The target is a bacterial metallo-beta-lactamase domain-containing protein.

Target sequence: MRVMHKSFGDFGTNCYIVTKNGSSLVIDPGDGAKKWVLQNAQNLKAILCTHGHFDHIYDVSELKNELKIPVYINKFDAFMCENDIFGYMKNTFVPDILAQGDESFVVGDFSFKFHHFPGHTPGCSMIEINDAMFSGDFLFKGSIGRWDFPYSDKNEMLKSLEKCKNLKGNFALYPGHGESSTLKAEQQELDRWVEIVEKS

Starting minibinder sequence: MDIFELFEYFSPFDIKHFAMYVSYEVKNGGSLEEVLAILEKALEFFKRAKKRDFGDNHKNYKKRLDRLEKRTEKLLDKLLEEEKE

Predicted complex (target, then binder):
Amino acid sequence: MRVMHKSFGDFGTNCYIVTKNGSSLVIDPGDGAKKWVLQNAQNLKAILCTHGHFDHIYDVSELKNELKIPVYINKFDAFMCENDIFGYMKNTFVPDILAQGDESFVVGDFSFKFHHFPGHTPGCSMIEINDAMFSGDFLFKGSIGRWDFPYSDKNEMLKSLEKCKNLKGNFALYPGHGESSTLKAEQQELDRWVEIVEKS
Amino acid sequence: MDIFELFEYFSPFDIKHFAMYVSYEVKNGGSLEEVLAILEKALEFFKRAKKRDFGDNHKNYKKRLDRLEKRTEKLLDKLLEEEKE
Repeated sequence: MRVMHKSFGDFGTNCYIVTKNGSSLVIDPGDGAKKWVLQNAQNLKAILCTHGHFDHIYDVSELKNELKIPVYINKFDAFMCENDIFGYMKNTFVPDILAQGDESFVVGDFSFKFHHFPGHTPGCSMIEINDAMFSGDFLFKGSIGRWDFPYSDKNEMLKSLEKCKNLKGNFALYPGHGESSTLKAEQQELDRWVEIVEKS
Repeated sequence: MDIFELFEYFSPFDIKHFAMYVSYEVKNGGSLEEVLAILEKALEFFKRAKKRDFGDNHKNYKKRLDRLEKRTEKLLDKLLEEEKE
């Protein structure tokens, strides 16, 4: 399995292409990602979205409609795909497959799991594929996602941080912004983040 | 402490989230006066944020802030024009 990435848009949002056995998945195709995805993906099977913020879903509509492939997102962020909540969307769309909490899927030779980590958004998720964890905007190298916006929730974030502390396994961590890390490295800081969030 | 005071300690990843807050408040805010106050605070925040240095991994950081500041200025100008009508 190979992971490629490139950052797109005004906010430096990471788009990932995961390729296995001549087929690809794309994760979080942001503003301007469509051309790069079409040039670098092989037999693209699906679009996966870690959450519904505009910078992670910006080019989904065009890719979905051009290639006739399904879009996966957690059910609680579907409204962000369907509505231009923050005024930044070019095109809205209806996602095809809605993950229900922690749920696994099979598409071609890919097996992937949505792990529900609400707080940043109601449907915010990390996506597990093999030994890779695509953390979106829940967990970054040296930081976490904000919990203090419209549709964010402090108490859900606290629950998600505790859930993450107990998550087992060795994963490369591929965040929505910035450099890659490992799940284990970022787990070492979670007690500090819990304290910060509690006191906010 | 309001959200703008918390942004004194923000990471470079918070720039997007702050922009989303401003846009949401403009779309769904109360009075024009409240929206204008939020936009003026946002412009002051972007000025301070541009002084931060987060290293080479964020070398387009200042460009991104400049674009966001320009979008915010355009929105402020549009709202002031609409008030005159």

All structures and effects described here come from computer prediction, and none has been confirmed by experiment.

The first mutant, M20K in helix 1 of the binder, ranks worse than the starting design. It trades a flexible hydrophobic side chain for a charged one. Neither version is placed on the target reliably, so contacts cannot explain the difference. The starting design remains the reference, meaning the best design so far, on which each new mutant is built and against which it is judged.

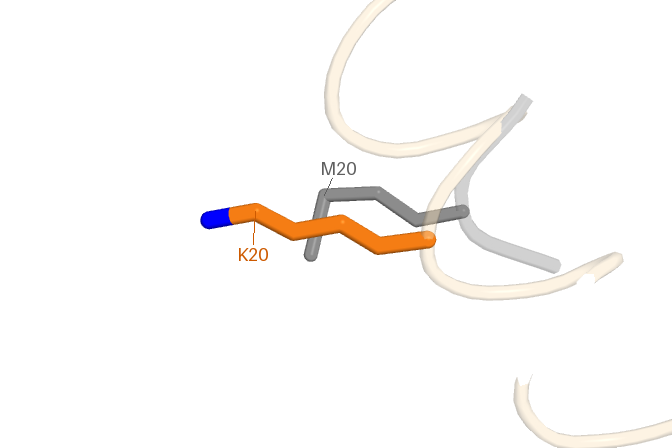
M20K with the old binder overlaid on the new pose and no target residue near enough to draw; close-ups show the old side chain in gray, the new one in orange and target residues in blue. Only one of the repeated predictions is pictured each time, with dashes for its possible hydrogen bonds; a bond that most other predictions lack is treated as absent in the text.

H17D, also in helix 1, is predicted to improve binding. With histidine the binder has no well-defined placement, whereas with aspartate it settles onto the target, and D17 lies against target R146 and F149. A negative side chain plausibly suits the neighborhood of an arginine, although the modelled contact is packing and not a salt bridge. This mutant becomes the reference.

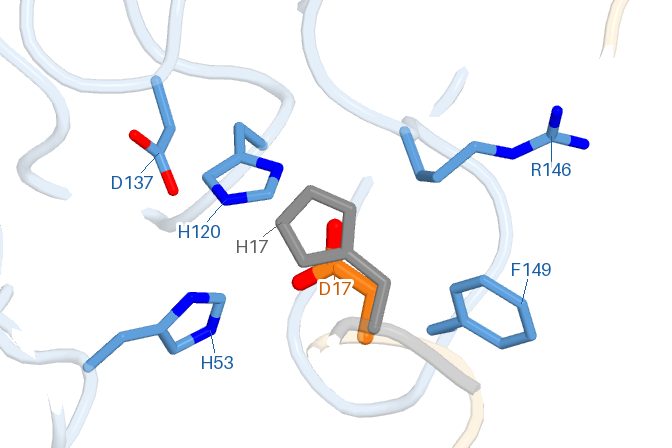
H17D, shown with target H53, H120, D137, R146 and F149.

L68M, in helix 3, leaves the ranking essentially unchanged. Leucine and methionine both rest against target F11, and either seems to provide a suitable nonpolar surface for that ring. The reference keeps L68.

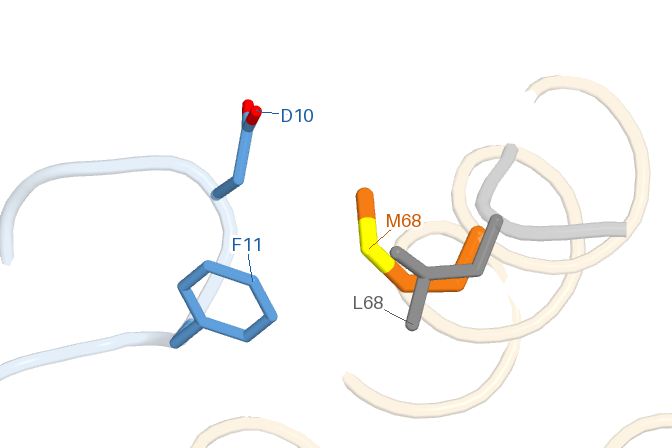
L68M beside target D10 and F11.

With K16L in helix 1, the modelled interaction gets much weaker. In the reference, binder K16 forms salt bridges with target D55 and D137, hydrogen bonds to H53, and contacts F11, F54 and D55. Lysine fits such a site because its hydrocarbon stem can lie along aromatic rings while its charged tip reaches the carboxylates. Leucine offers only the hydrocarbon, which probably explains why the mutant has no dependable binding mode. K16 stays.

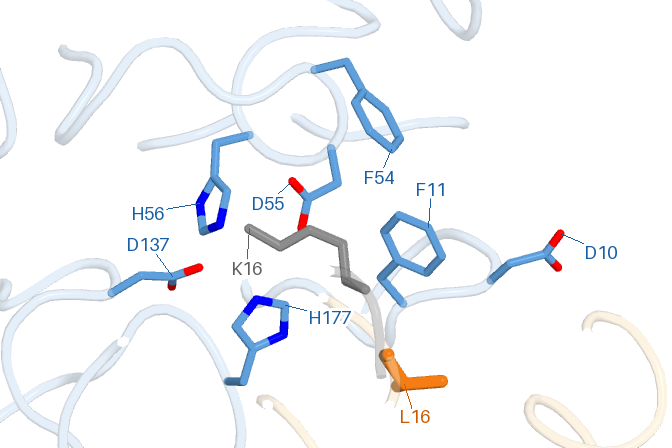
K16L among target D10, F11, F54, D55, H56, D137 and H177.

Y24D is computed to be strongly unfavorable. This helix 1 tyrosine nestles against target I85, F86, P150 and Y151, a largely hydrophobic patch well matched to a broad ring. Aspartate is short and charged, and with it the binder's placement becomes uncertain. Both the lost packing and the cost of bringing a charge to this surface may contribute. The tyrosine is retained.

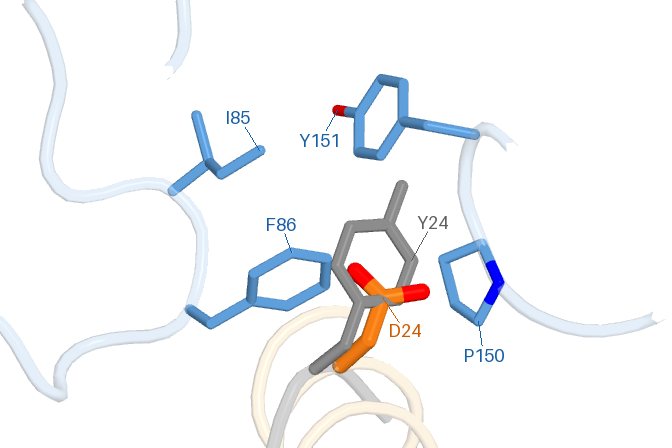
Y24D with target I85, F86, P150 and Y151.

Next door, S23F ranks worse. Binder S23 hydrogen bonds to the backbone of target F86 and touches Y88. Phenylalanine still touches Y88 but cannot make the hydrogen bond, and binder Y24 loses contact with target I85. The larger side chain may be disturbing its neighbor's fit as well as removing a polar link. The reference is unchanged.

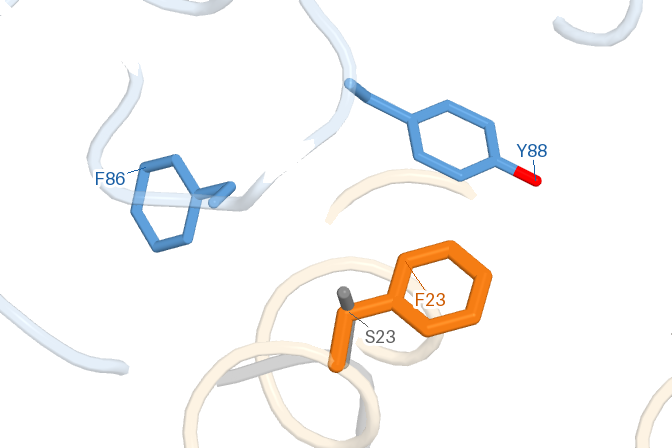
S23F next to target F86 and Y88.

K27L, further along helix 1, makes no appreciable difference to predicted binding. The lysine hydrogen bonds to the backbone of target D84, while the leucine leans on F86 instead. Either the hydrogen bond is worth little or the new nonpolar contact makes up for it. The replacement is not carried forward.

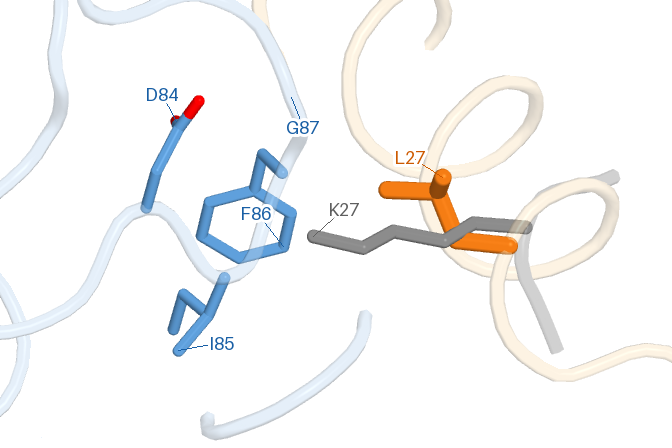
K27L alongside target D84, I85, F86 and G87.

D14E is predicted to impair binding severely. Binder D14, in helix 1, sits against target R146 and forms a salt bridge with it. Glutamate keeps the charge and adds just a methylene group, yet the complex is no longer modelled with confidence. The likely lesson is that this pairing depends on reach and geometry as well as charge. D14 is kept.

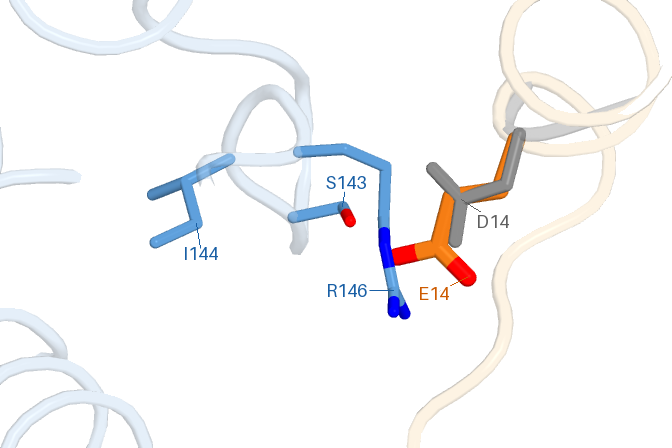
D14E near target S143, I144 and R146.

L6Y, in the loop ahead of helix 1, ranks about level with the reference. Leucine only grazes target R146, D148 and S200, and tyrosine likewise just brushes R146 and D148. Elsewhere, binder F13 gains contact with target S143, without evident benefit. Such a loosely engaged position appears able to take a larger side chain. The reference keeps its leucine.

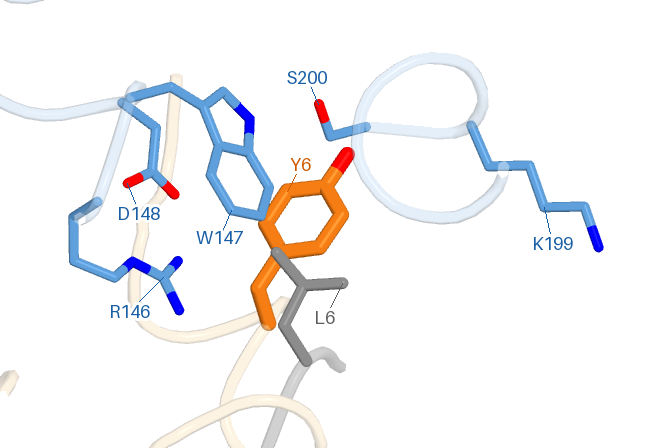
L6Y with target R146, W147, D148, K199 and S200.

The modelled interaction gets stronger with M1S, at the binder's N-terminus. The methionine lies against target D148, while serine has no persistent partner. Contacts appear elsewhere, however: binder F13 meets target S143, binder R67 hydrogen bonds to the backbone of target D10, and binder R71 rests on target Y88. Removing a hydrophobic side chain from beside a carboxylate may allow the whole binder to seat better. The new reference carries both H17D and M1S.

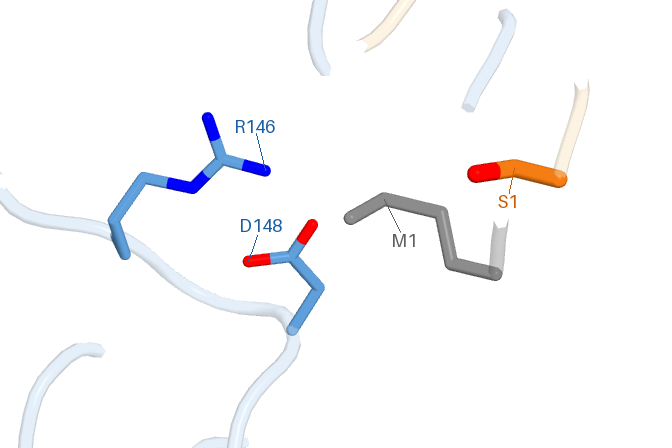
M1S near target R146 and D148.

R67Q, in helix 3, is computed to be neutral. The arginine engages target D10 through packing, a salt bridge and a hydrogen bond to its backbone, whereas glutamine makes no lasting contact with the target. These interactions look valuable but seem dispensable, which also cautions against crediting R67 for the effect of M1S. Arginine stays in the reference.

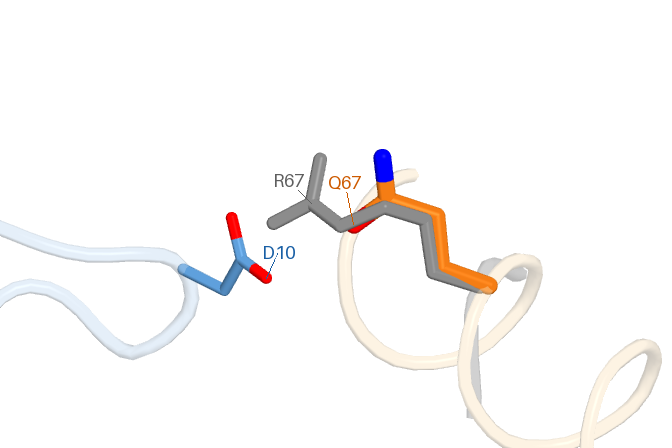
R67Q beside target D10.

K27Y ranks far worse. The lysine's hydrogen bond to the target D84 backbone gives way to a tyrosine contact with G87. Binder L68 gains contact with target F11, but binder Y24 parts from target I85 and binder R67 loses its hydrogen bond to the target D10 backbone. Since leucine at position 27 also gives up the D84 bond and is tolerated, the more likely problem is a bulky ring shifting the binder. K27 is retained.

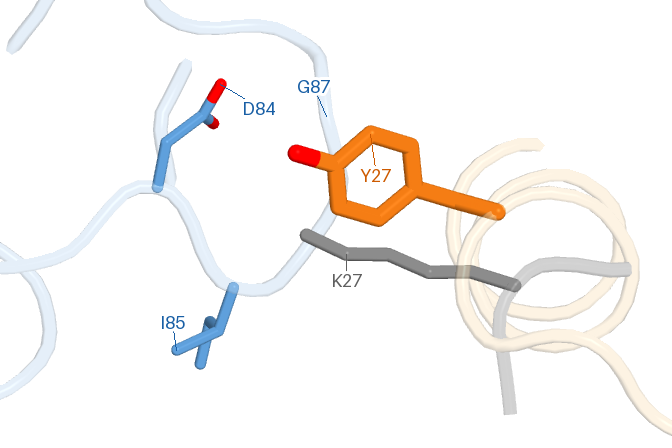
K27Y with target D84, I85 and G87.

R64Q, in helix 3, is computed to be favorable. Arginine lies against target D10 and F11 and hydrogen bonds to the backbone of both. Glutamine preserves the packing without those bonds, and binder F13 also loses contact with target S143. The contacts do not explain the gain, though they suggest that the hydrogen bonds are not needed. R64Q joins H17D and M1S in the reference.

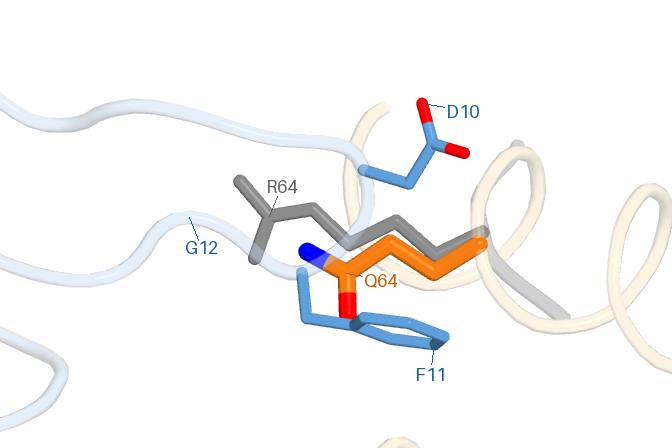
R64Q against target D10, F11 and G12.

For Y61M, also in helix 3, the modelled interaction gets much weaker. Neither side chain is in sustained contact with the target, and the only new contact is between binder D17 and target R146, so the interface offers no clear explanation. The tyrosine may support the binder's own fold. It stays in place.

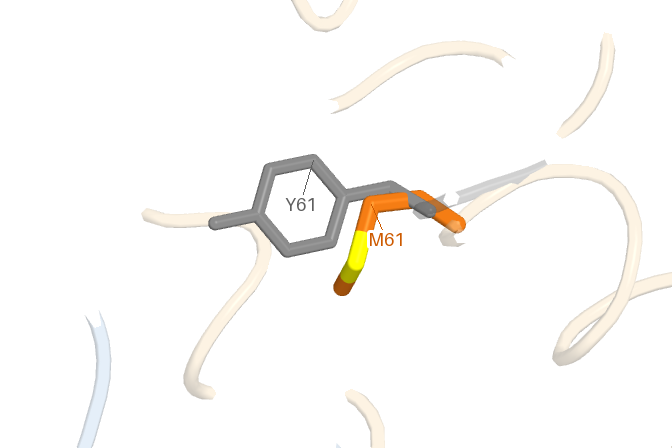
Y61M, with no target residue close enough to be drawn.

Q64N is predicted to impair binding greatly. Asparagine, a methylene shorter than glutamine, hydrogen bonds to the backbone of target D10 but gives up the packing against D10 and F11. Binder D17 again picks up contact with target R146. Arginine and glutamine both supply the packing that asparagine lacks, so enough length to cover this target loop seems more important than a hydrogen bond. Q64 is kept.

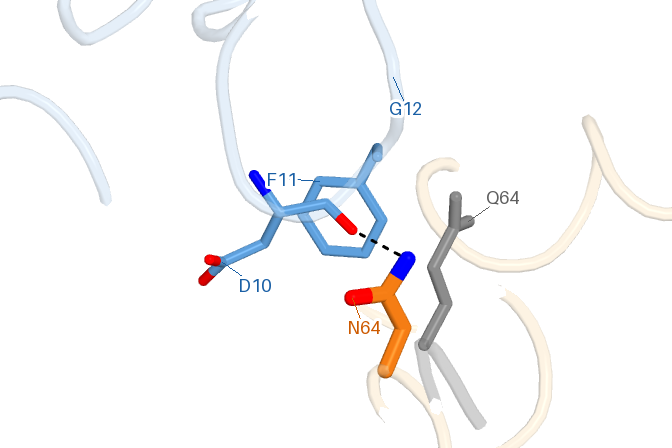
Q64N with target D10, F11 and G12.

The best design overall carries M1S, H17D and R64Q. It ranks far better than the starting design, and its interface is predicted with confidence.

Final sequence: SDIFELFEYFSPFDIKDFAMYVSYEVKNGGSLEEVLAILEKALEFFKRAKKRDFGDNHKNYKKQLDRLEKRTEKLLDKLLEEEKE

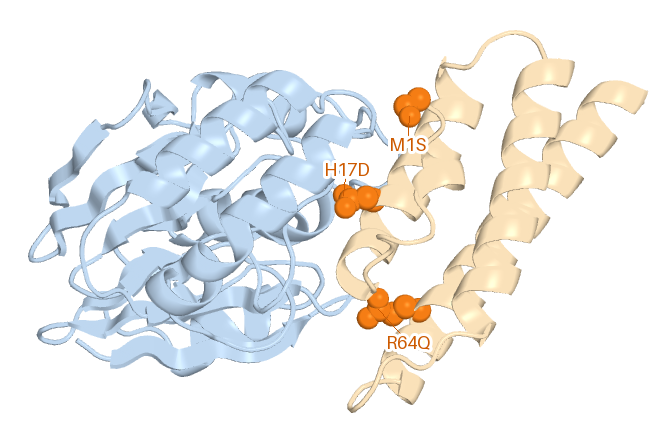
The whole final complex, with the target in pale blue, the binder in pale orange and the side chains that differ from the start as orange spheres.

The predictions favor a binder whose first helix presents carefully placed charges among hydrophobic side chains. They call for lysine at position 16 to meet target D55, D137 and H53, aspartate at 14 to pair with target R146, and aspartate at 17 beside target F149. Position 24 favors a broad ring for the target patch of I85, F86, P150 and Y151, and position 23 a small polar residue for the F86 backbone. Methionine is preferred to lysine at 20, where the final model places it against target H53, F54, F86 and Y88. Binder I3, F13, I15, F18, A19 and Y21 add further packing, though none of them is tested by replacement.

Outside helix 1, the predictions favor glutamine at binder position 64 to cover target D10 and F11, serine over methionine at 1, and tyrosine at 61 despite its lack of steady target contact. Positions 6, 67 and 68 tolerate the replacements tried. The changes to avoid are removing the charge at 16, lengthening the acid at 14, putting a charge at 20 or 24, introducing aromatic bulk at 23 or 27, and shortening 64 to asparagine.